The target is an SRPBCC family protein from Levilactobacillus brevis: MTDQKLFINTVLIPADATRVHATLTNPQNLLKWVPEITAVDPETNVFVITRTRAAINQHEVLTVTSNATTVTYTSREGRLPYQLVFTIVGQASQTLLQETLFVPRNTGLPLTLLSPIAKHALKQNLEMLAILLRRPAMPD

The starting design is a 67-residue minibinder: SEISPEEARELIQDLIPYRRRWKREDPGSDSPETRSFRRDFRAAFKALVKAAGDNEEDYAEELAADN

In silico complex, binder last:
Amino acid sequence: MTDQKLFINTVLIPADATRVHATLTNPQNLLKWVPEITAVDPETNVFVITRTRAAINQHEVLTVTSNATTVTYTSREGRLPYQLVFTIVGQASQTLLQETLFVPRNTGLPLTLLSPIAKHALKQNLEMLAILLRRPAMPD
Amino acid sequence: SEISPEEARELIQDLIPYRRRWKREDPGSDSPETRSFRRDFRAAFKALVKAAGDNEEDYAEELAADN
């Protein structure tokens, strides 16, 4: 099944690209910047994501892959399978982060109606990520 | 694409808390981008109410224009 690009979001993050990349490659950090996520449970090679009941994918299985400039979340087993691709571009002490959402073409959901809402919701989450990373890195 | 009335009702229930959070966190913002999103949201919400077989009058607060 060929996926389609639904939308692109962009945010400028006041942190260097290495810190943004490290934050995104660890899905446990989703609990810190995605308000609707209530649990991230690591399994052997995946993460089981639980969201509040006010979400299309209340449960899903997430795989994370990455290279030097991208981090990709691939979601399966939810009502809407998706691929969320983060493209990370360092600009001095800041990062330009692009977020691109891909979904299957025939989902049974009214994607034309839902796409603007999803785009706005994901953009608000990116703003929360920028707020999270505005703070100094926590010692761990 | 065809959505059942039950699925439409589920999506409506997902959108109500999102609509309330948005209004609480960004009251009175009046940019072209915000106005465009509000129009798209209202159109999508109305279409879901119709798909659910519900009456728009029951969702007056969610469908109110924030002028």

The site follows a helical stretch of the target from Leu113 to Met128, bordered by loops carrying Pro35, Ala54 to Ile56, Arg79 and Gly108 to Pro110. The binder's first helix lays Leu11, Leu15 and Tyr18 against this surface, while its second faces target Leu113, Pro116, Ile117 and His120. All structures and outcomes here are computed, not measured.

## Step 1: A44F

A44F is predicted to weaken binding greatly. Binder Ala44, on the second helix, sits against target Leu113, and with phenylalanine there the complex has no reliable pose. The space probably fits a methyl group but not a ring, so alanine stays.

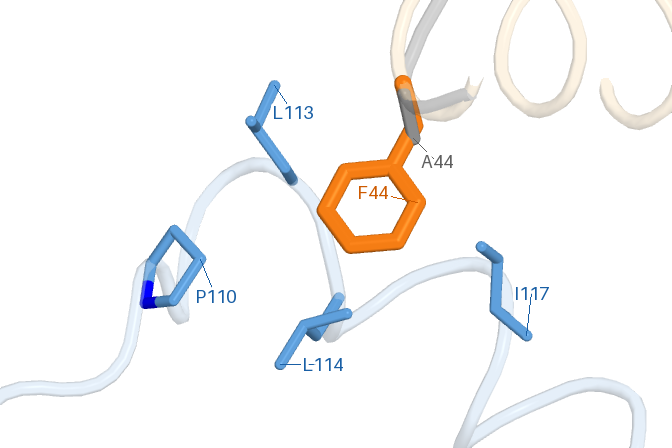
A44F overlaid on the earlier pose, with the old side chain gray, the new one orange, and target Pro110, Leu113, Leu114 and Ile117 blue. The close-ups each come from a single predicted structure, whose polar contacts are dashed; the discussion ignores those that don't recur across predictions.

## Step 2: E7D

With E7D, the complex is expected to form about as readily. Glu7, on the binder's first helix, makes a salt bridge to target Arg79, which the shorter aspartate hardly reaches. That bridge seems to contribute little, and the start remains the running best.

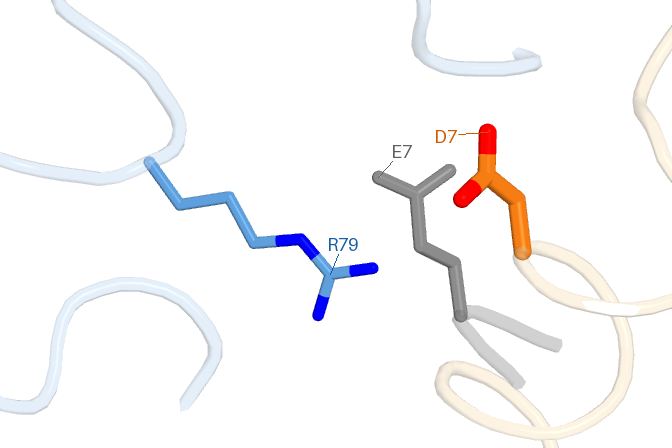
E7D beside target Arg79.

## Step 3: L11M+F37L

For L11M+F37L, predicted binding is sharply down. Binder Leu11 rests on target Ile56 and Pro110, and binder Phe37 on target Ile117 and His120, whereas the variant cannot be placed with confidence. Both replacements are hydrophobic, so shape may be the problem, at either position. Neither is kept.

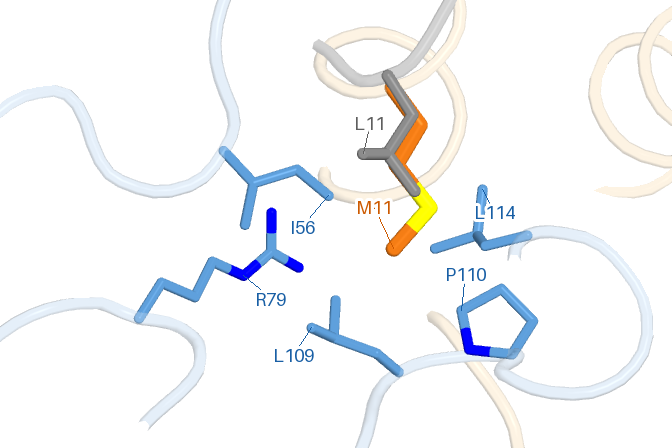
L11M overlaid on the earlier pose, near target Ile56, Leu109, Pro110 and Leu114.

## Step 4: D14V

The predicted effect of D14V is much stronger binding. Asp14, on the binder's first helix, only grazes target Ala54, Ala55 and Ile56, while valine packs against them. This nonpolar loop presumably prefers a hydrocarbon to a carboxylate that is costly to strip of water.

Further along, binder Arg21 and Trp22 gain contact with target Gln124, and Arg21 hydrogen-bonds to target Asn125. Binder Tyr18 loses its hydrogen bond to target His120, and binder Phe37 and Phe41 ease off target Ile117. This becomes the running best.

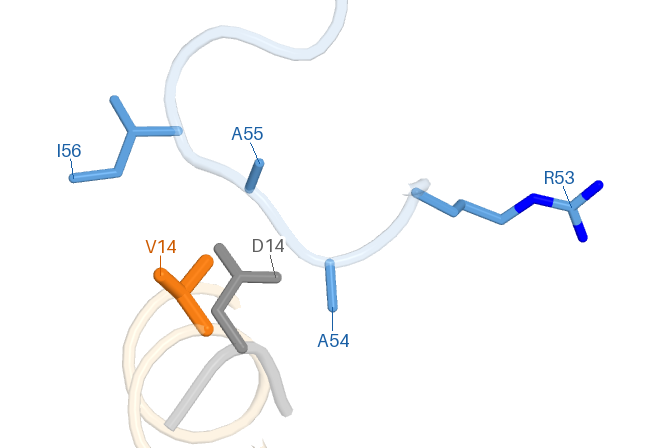
D14V beside target Arg53, Ala54, Ala55 and Ile56.

## Step 5: E25A+D40N

The E25A+D40N form is modelled on a par with the running best. Binder Glu25 and Asp40 give up hydrogen bonds to target Gln124 and His120, respectively, though the asparagine still leans on target Pro116. Binder Ser1 gains one to the backbone of target Leu109. The lost bonds look dispensable, but the pair is not adopted.

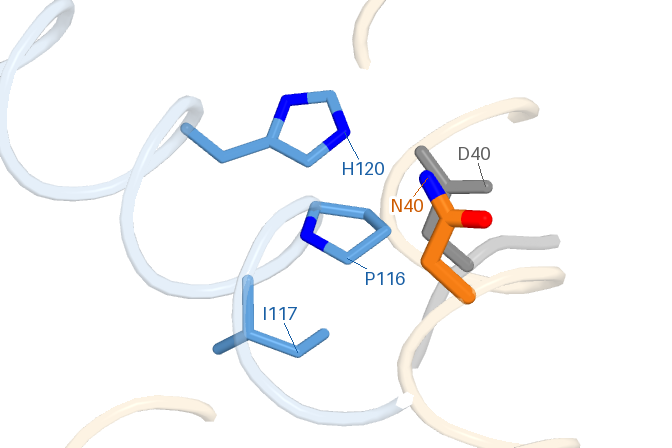
D40N beside target Pro116, Ile117 and His120.

## Step 6: L15V+R21L+F37W

L15V+R21L+F37W appears highly detrimental to predicted binding. In the running best, binder Leu15 meets target Ile117, binder Arg21 engages target Pro35, Gln124 and Asn125, and binder Phe37 covers target His120. The variant finds no dependable pose and is dropped. Shorter reach, a lost hydrogen bond or a bulkier ring could each be responsible.

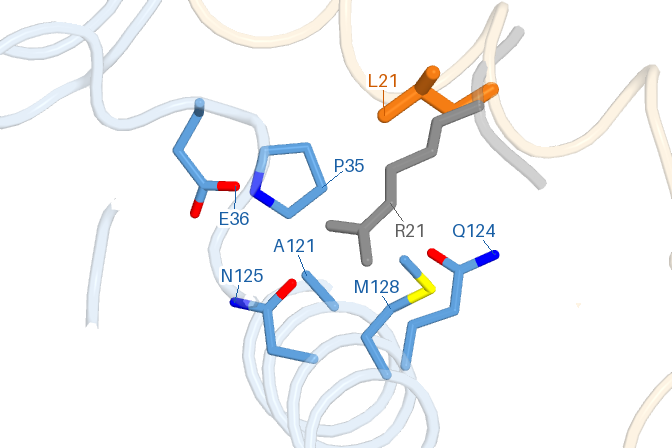
R21L overlaid on the earlier pose, near target Pro35, Gln124 and Asn125.

## Step 7: F37M

F37M is predicted to leave binding essentially unchanged. Methionine takes over the ring's contact with target His120, suggesting that this position need not be aromatic. Phe37 stays in the binder.

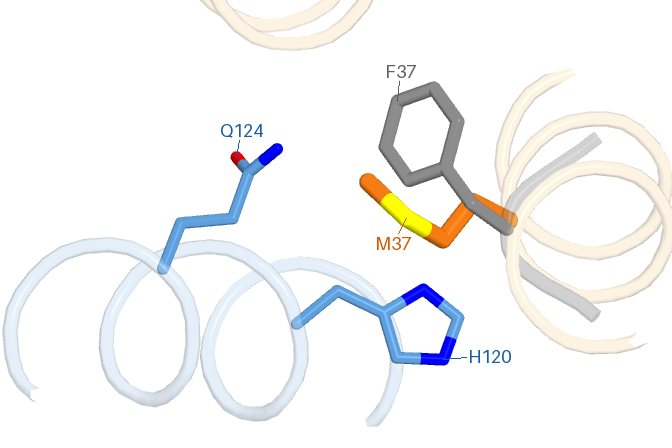
F37M beside target His120 and Gln124.

## Step 8: Y18M+F41Y+A47K

With Y18M+F41Y+A47K, the modelled complex forms about as readily. Binder residue 18 shifts from target Ala121 to Ile117, which binder residue 41 only skims with either ring. Lysine at 47 keeps alanine's contact with target Leu113, plausibly through its aliphatic stem. None is carried forward.

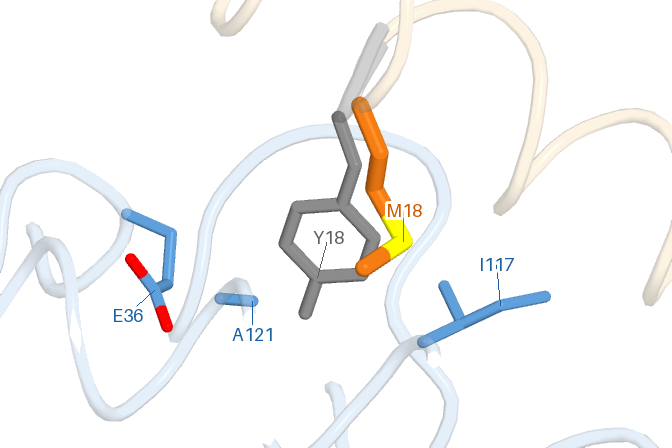
Y18M beside target Glu36, Ile117 and Ala121.

## Step 9: K23R+F37Y+D40N

The computed call for K23R+F37Y+D40N is that binding is down. Binder residue 23 has no lasting target contact either way. Binder Tyr37 adds packing on target Ile117, but the hydrogen bond from residue 40 to target His120 disappears, and binder Arg21 and Trp22 leave target Gln124. D40N is tolerated in step 5, which casts some suspicion on the new hydroxyl without isolating it. The set is dropped.

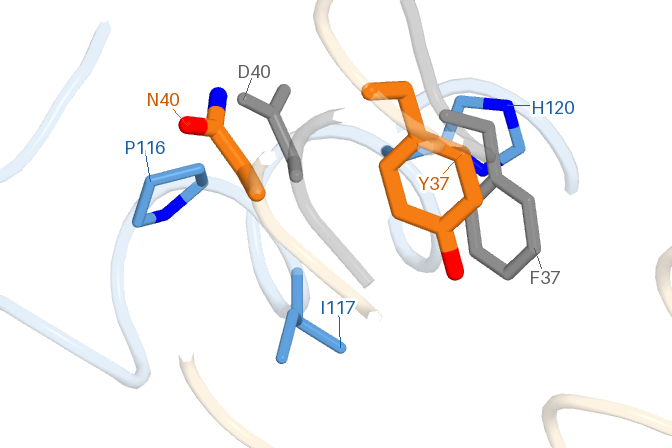
D40N and F37Y beside target Pro116, Ile117 and His120.

## Step 10: S36Q

The expected effect of S36Q is stronger binding. Ser36, on the binder's second helix, just brushes target His120, and glutamine holds no steady contact here, so direct contacts do not explain the gain. The effect may be indirect: binder Tyr18 replaces Asp40 in hydrogen-bonding to target His120, and binder Phe37 returns to target Ile117, although packing on target Gln124 is lost. S36Q joins the running best.

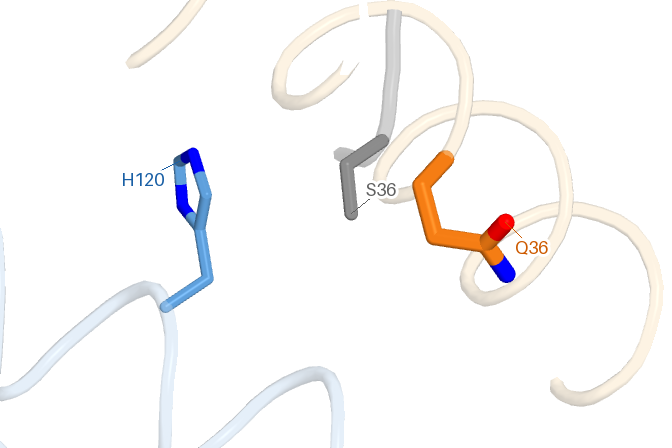
S36Q beside target His120.

## Step 11: R21W

The R21W form is predicted to match the running best. Binder Arg21 touches target Pro35, pairs with target Glu36 and hydrogen-bonds to target Asn125. Tryptophan exchanges all this for packing on target Gln124, its broad face perhaps offsetting the polar losses. Arginine stays.

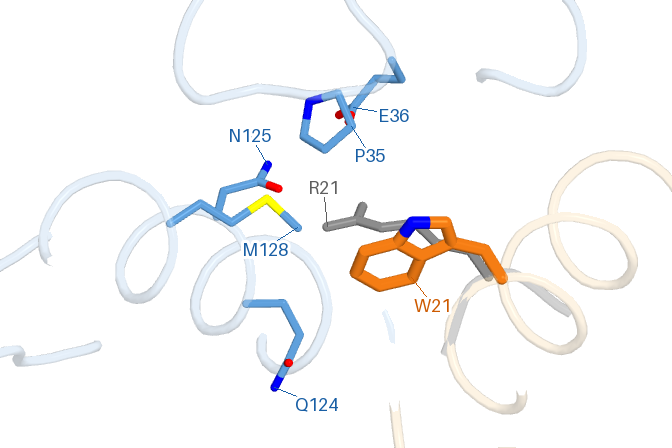
R21W among target Pro35, Glu36, Gln124, Asn125 and Met128.

## Step 12: E2D+P17A+A43R

E2D+P17A+A43R appears beneficial to modelled binding. Binder Arg43 lies against target Leu113, which alanine scarcely reached, while binder residue 2 stays at the fringe of target Gly108. Replacing binder Pro17 loosens a contact with target Ala54 but may steady the first helix by restoring a backbone NH. Binder Arg21, Trp22 and Glu25 also re-engage target Gln124. The credit cannot be divided, and all three mutations are kept.

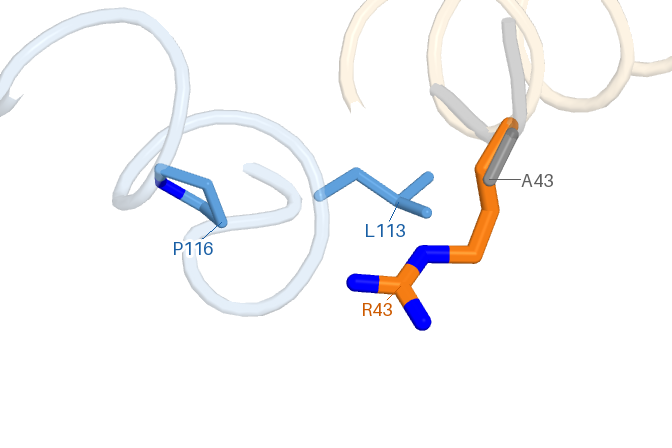
A43R beside target Leu113 and Pro116.

## Step 13: E25R

E25R is computed to make little difference to binding. Binder Glu25 hydrogen-bonds to target Gln124, whereas arginine packs on it and forms a salt bridge with target Glu127. This looks like an even trade, and glutamate stays.

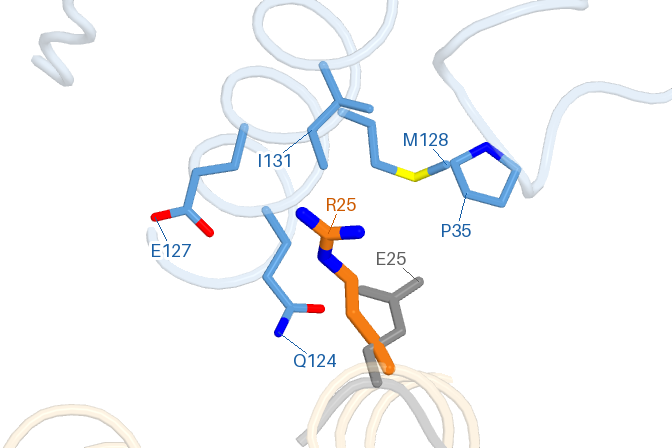
E25R near target Gln124, Glu127 and Met128.

## Step 14: D2N+I3V+E25I

With D2N+I3V+E25I, the complex is predicted to form about as readily. In the binder's N-terminal loop, residue 2 remains marginal and the smaller Val3 largely withdraws from target Pro110. Isoleucine at 25 cannot make glutamate's hydrogen bond to target Gln124. These peripheral contacts seem to matter little, and the running best stands.

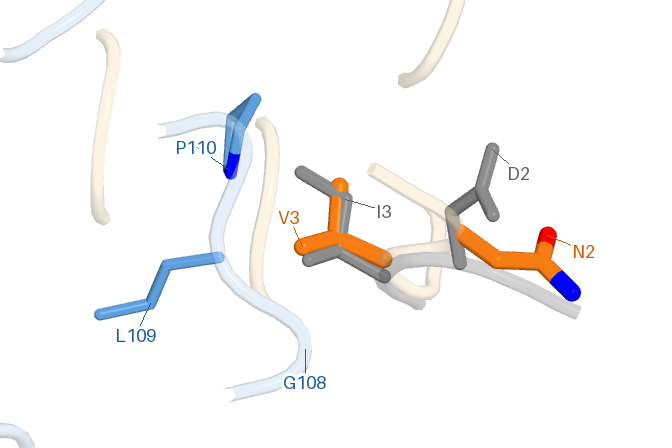
I3V and D2N beside target Gly108, Leu109 and Pro110.

## Step 15: D2M+Y18A

For D2M+Y18A, predicted binding is up. Binder Met2 finds no stable partner, and trimming Tyr18 removes most of its packing on target Ile117 and Ala121. Binder Phe37 also leaves target Ile117, so the contacts do not account for the gain. A small, helix-favoring alanine might let the binder seat more comfortably, but it is not tested alone. Both mutations go forward.

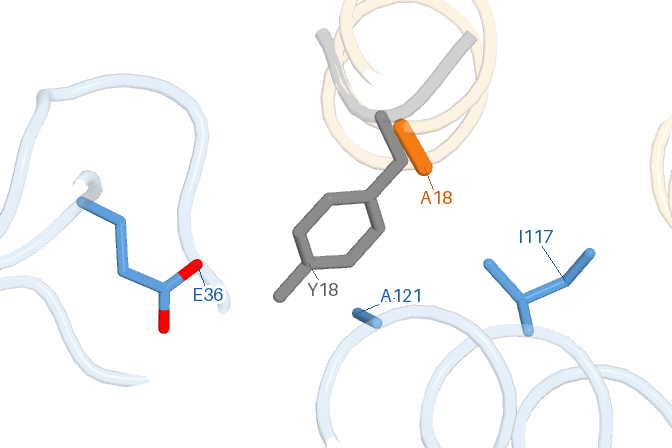
Y18A beside target Glu36, Ile117 and Ala121.

## Step 16: L11Y+R21Y+E25L

The expected effect of L11Y+R21Y+E25L is weaker binding. Binder Tyr11 keeps leucine's contacts with target Ile56, Leu109, Pro110 and Leu114. Binder Tyr21 retains target Pro35 but loses arginine's packing on target Gln124 and its hydrogen bonds to target Asn125 and the Ala121 backbone. Binder Leu25 swaps a hydrogen bond for packing on target Gln124 and Met128. Crowding at 11 or the polar losses could be to blame, and the set is dropped.

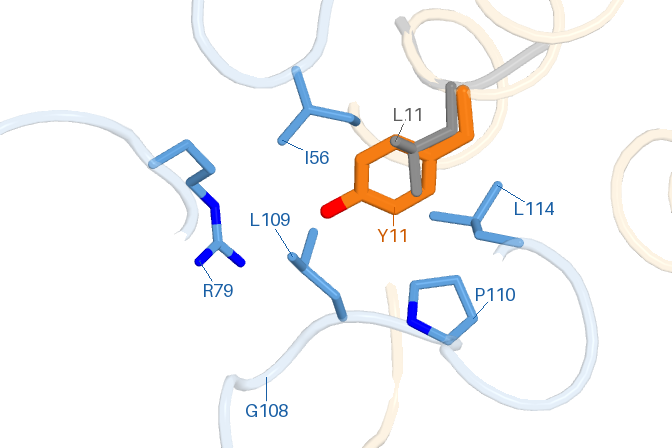
L11Y among target Ile56, Leu109, Pro110 and Leu114.

## Step 17: E25R

On this newer background, the E25R form is modelled level with the running best. Arginine again trades the hydrogen bond to target Gln124 for packing there and a salt bridge to target Glu127. Water may compete well for such edge interactions, and glutamate stays.

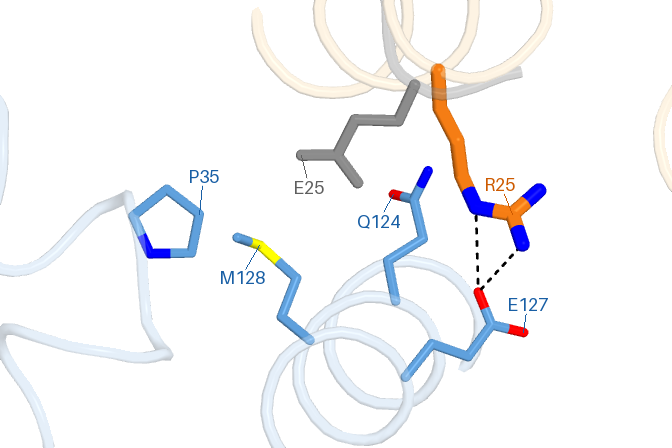
E25R near target Pro35, Gln124, Glu127 and Met128.

## Step 18: A47G

A47G appears inconsequential for predicted binding. Removing this methyl group from the binder's second helix nearly erases its contact with target Leu113, which therefore seems minor. Alanine is retained.

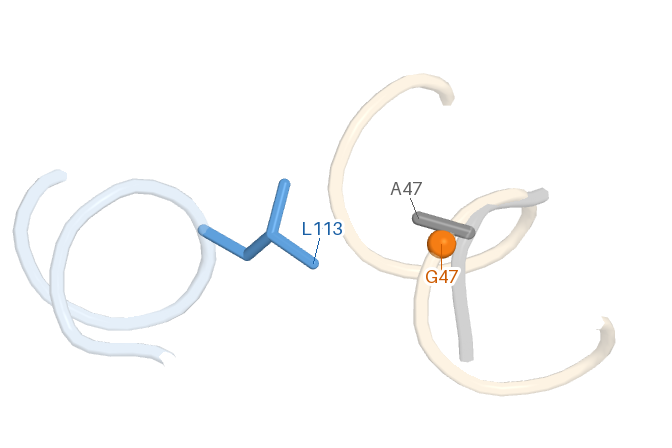
A47G beside target Leu113.

## The final design

The overall best comes from step 15, carries E2M+D14V+P17A+Y18A+S36Q+A43R, and is predicted to bind far better than the start: SMISPEEARELIQVLIAARRRWKREDPGSDSPETRQFRRDFRRAFKALVKAAGDNEEDYAEELAADN

Its interface is confidently modelled, and here binder Gln36 does join Trp22, Phe37 and Asp40 around target His120.

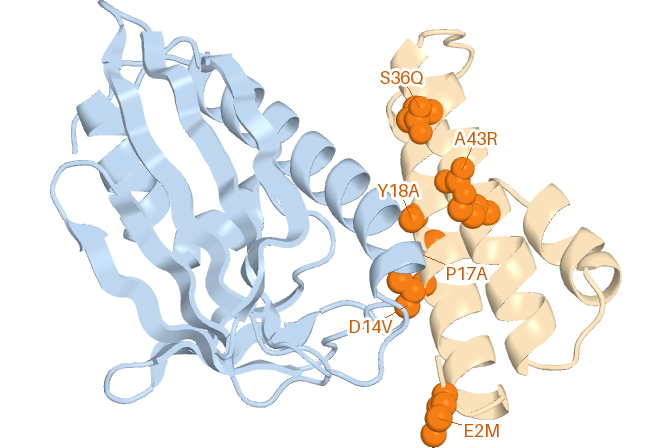
The final complex, with the target pale blue, the binder pale orange, and side chains that differ from the start as orange spheres.

## What this target wants

The predictions favor an aliphatic face on the binder's first helix: Leu11 between target Ile56 and Pro110, Val14 on target Ala55 and Ile56, and Leu15 on target Ile117. Valine in place of aspartate at 14 is the clearest single gain, while the case for the leucines rests on combined mutations. Binder Arg21 extends the interface to target Gln124 and Asn125, though tryptophan does comparably when tried. Alanines at 17 and 18 are favored as parts of larger changes.

On the second helix, the predictions favor glutamine at 36, phenylalanine or methionine at 37 against target His120, and a small residue at 44 against target Leu113. Binder Arg43, introduced in a favorable combination, covers the same leucine. Binder positions 7, 25 and 47 tolerate change, and a new salt bridge from 25 brings no predicted gain. The main things to avoid are an aspartate at 14, a large ring at 44, and reshaping the hydrophobic contacts of both helices together at 37 and either 11 or 15.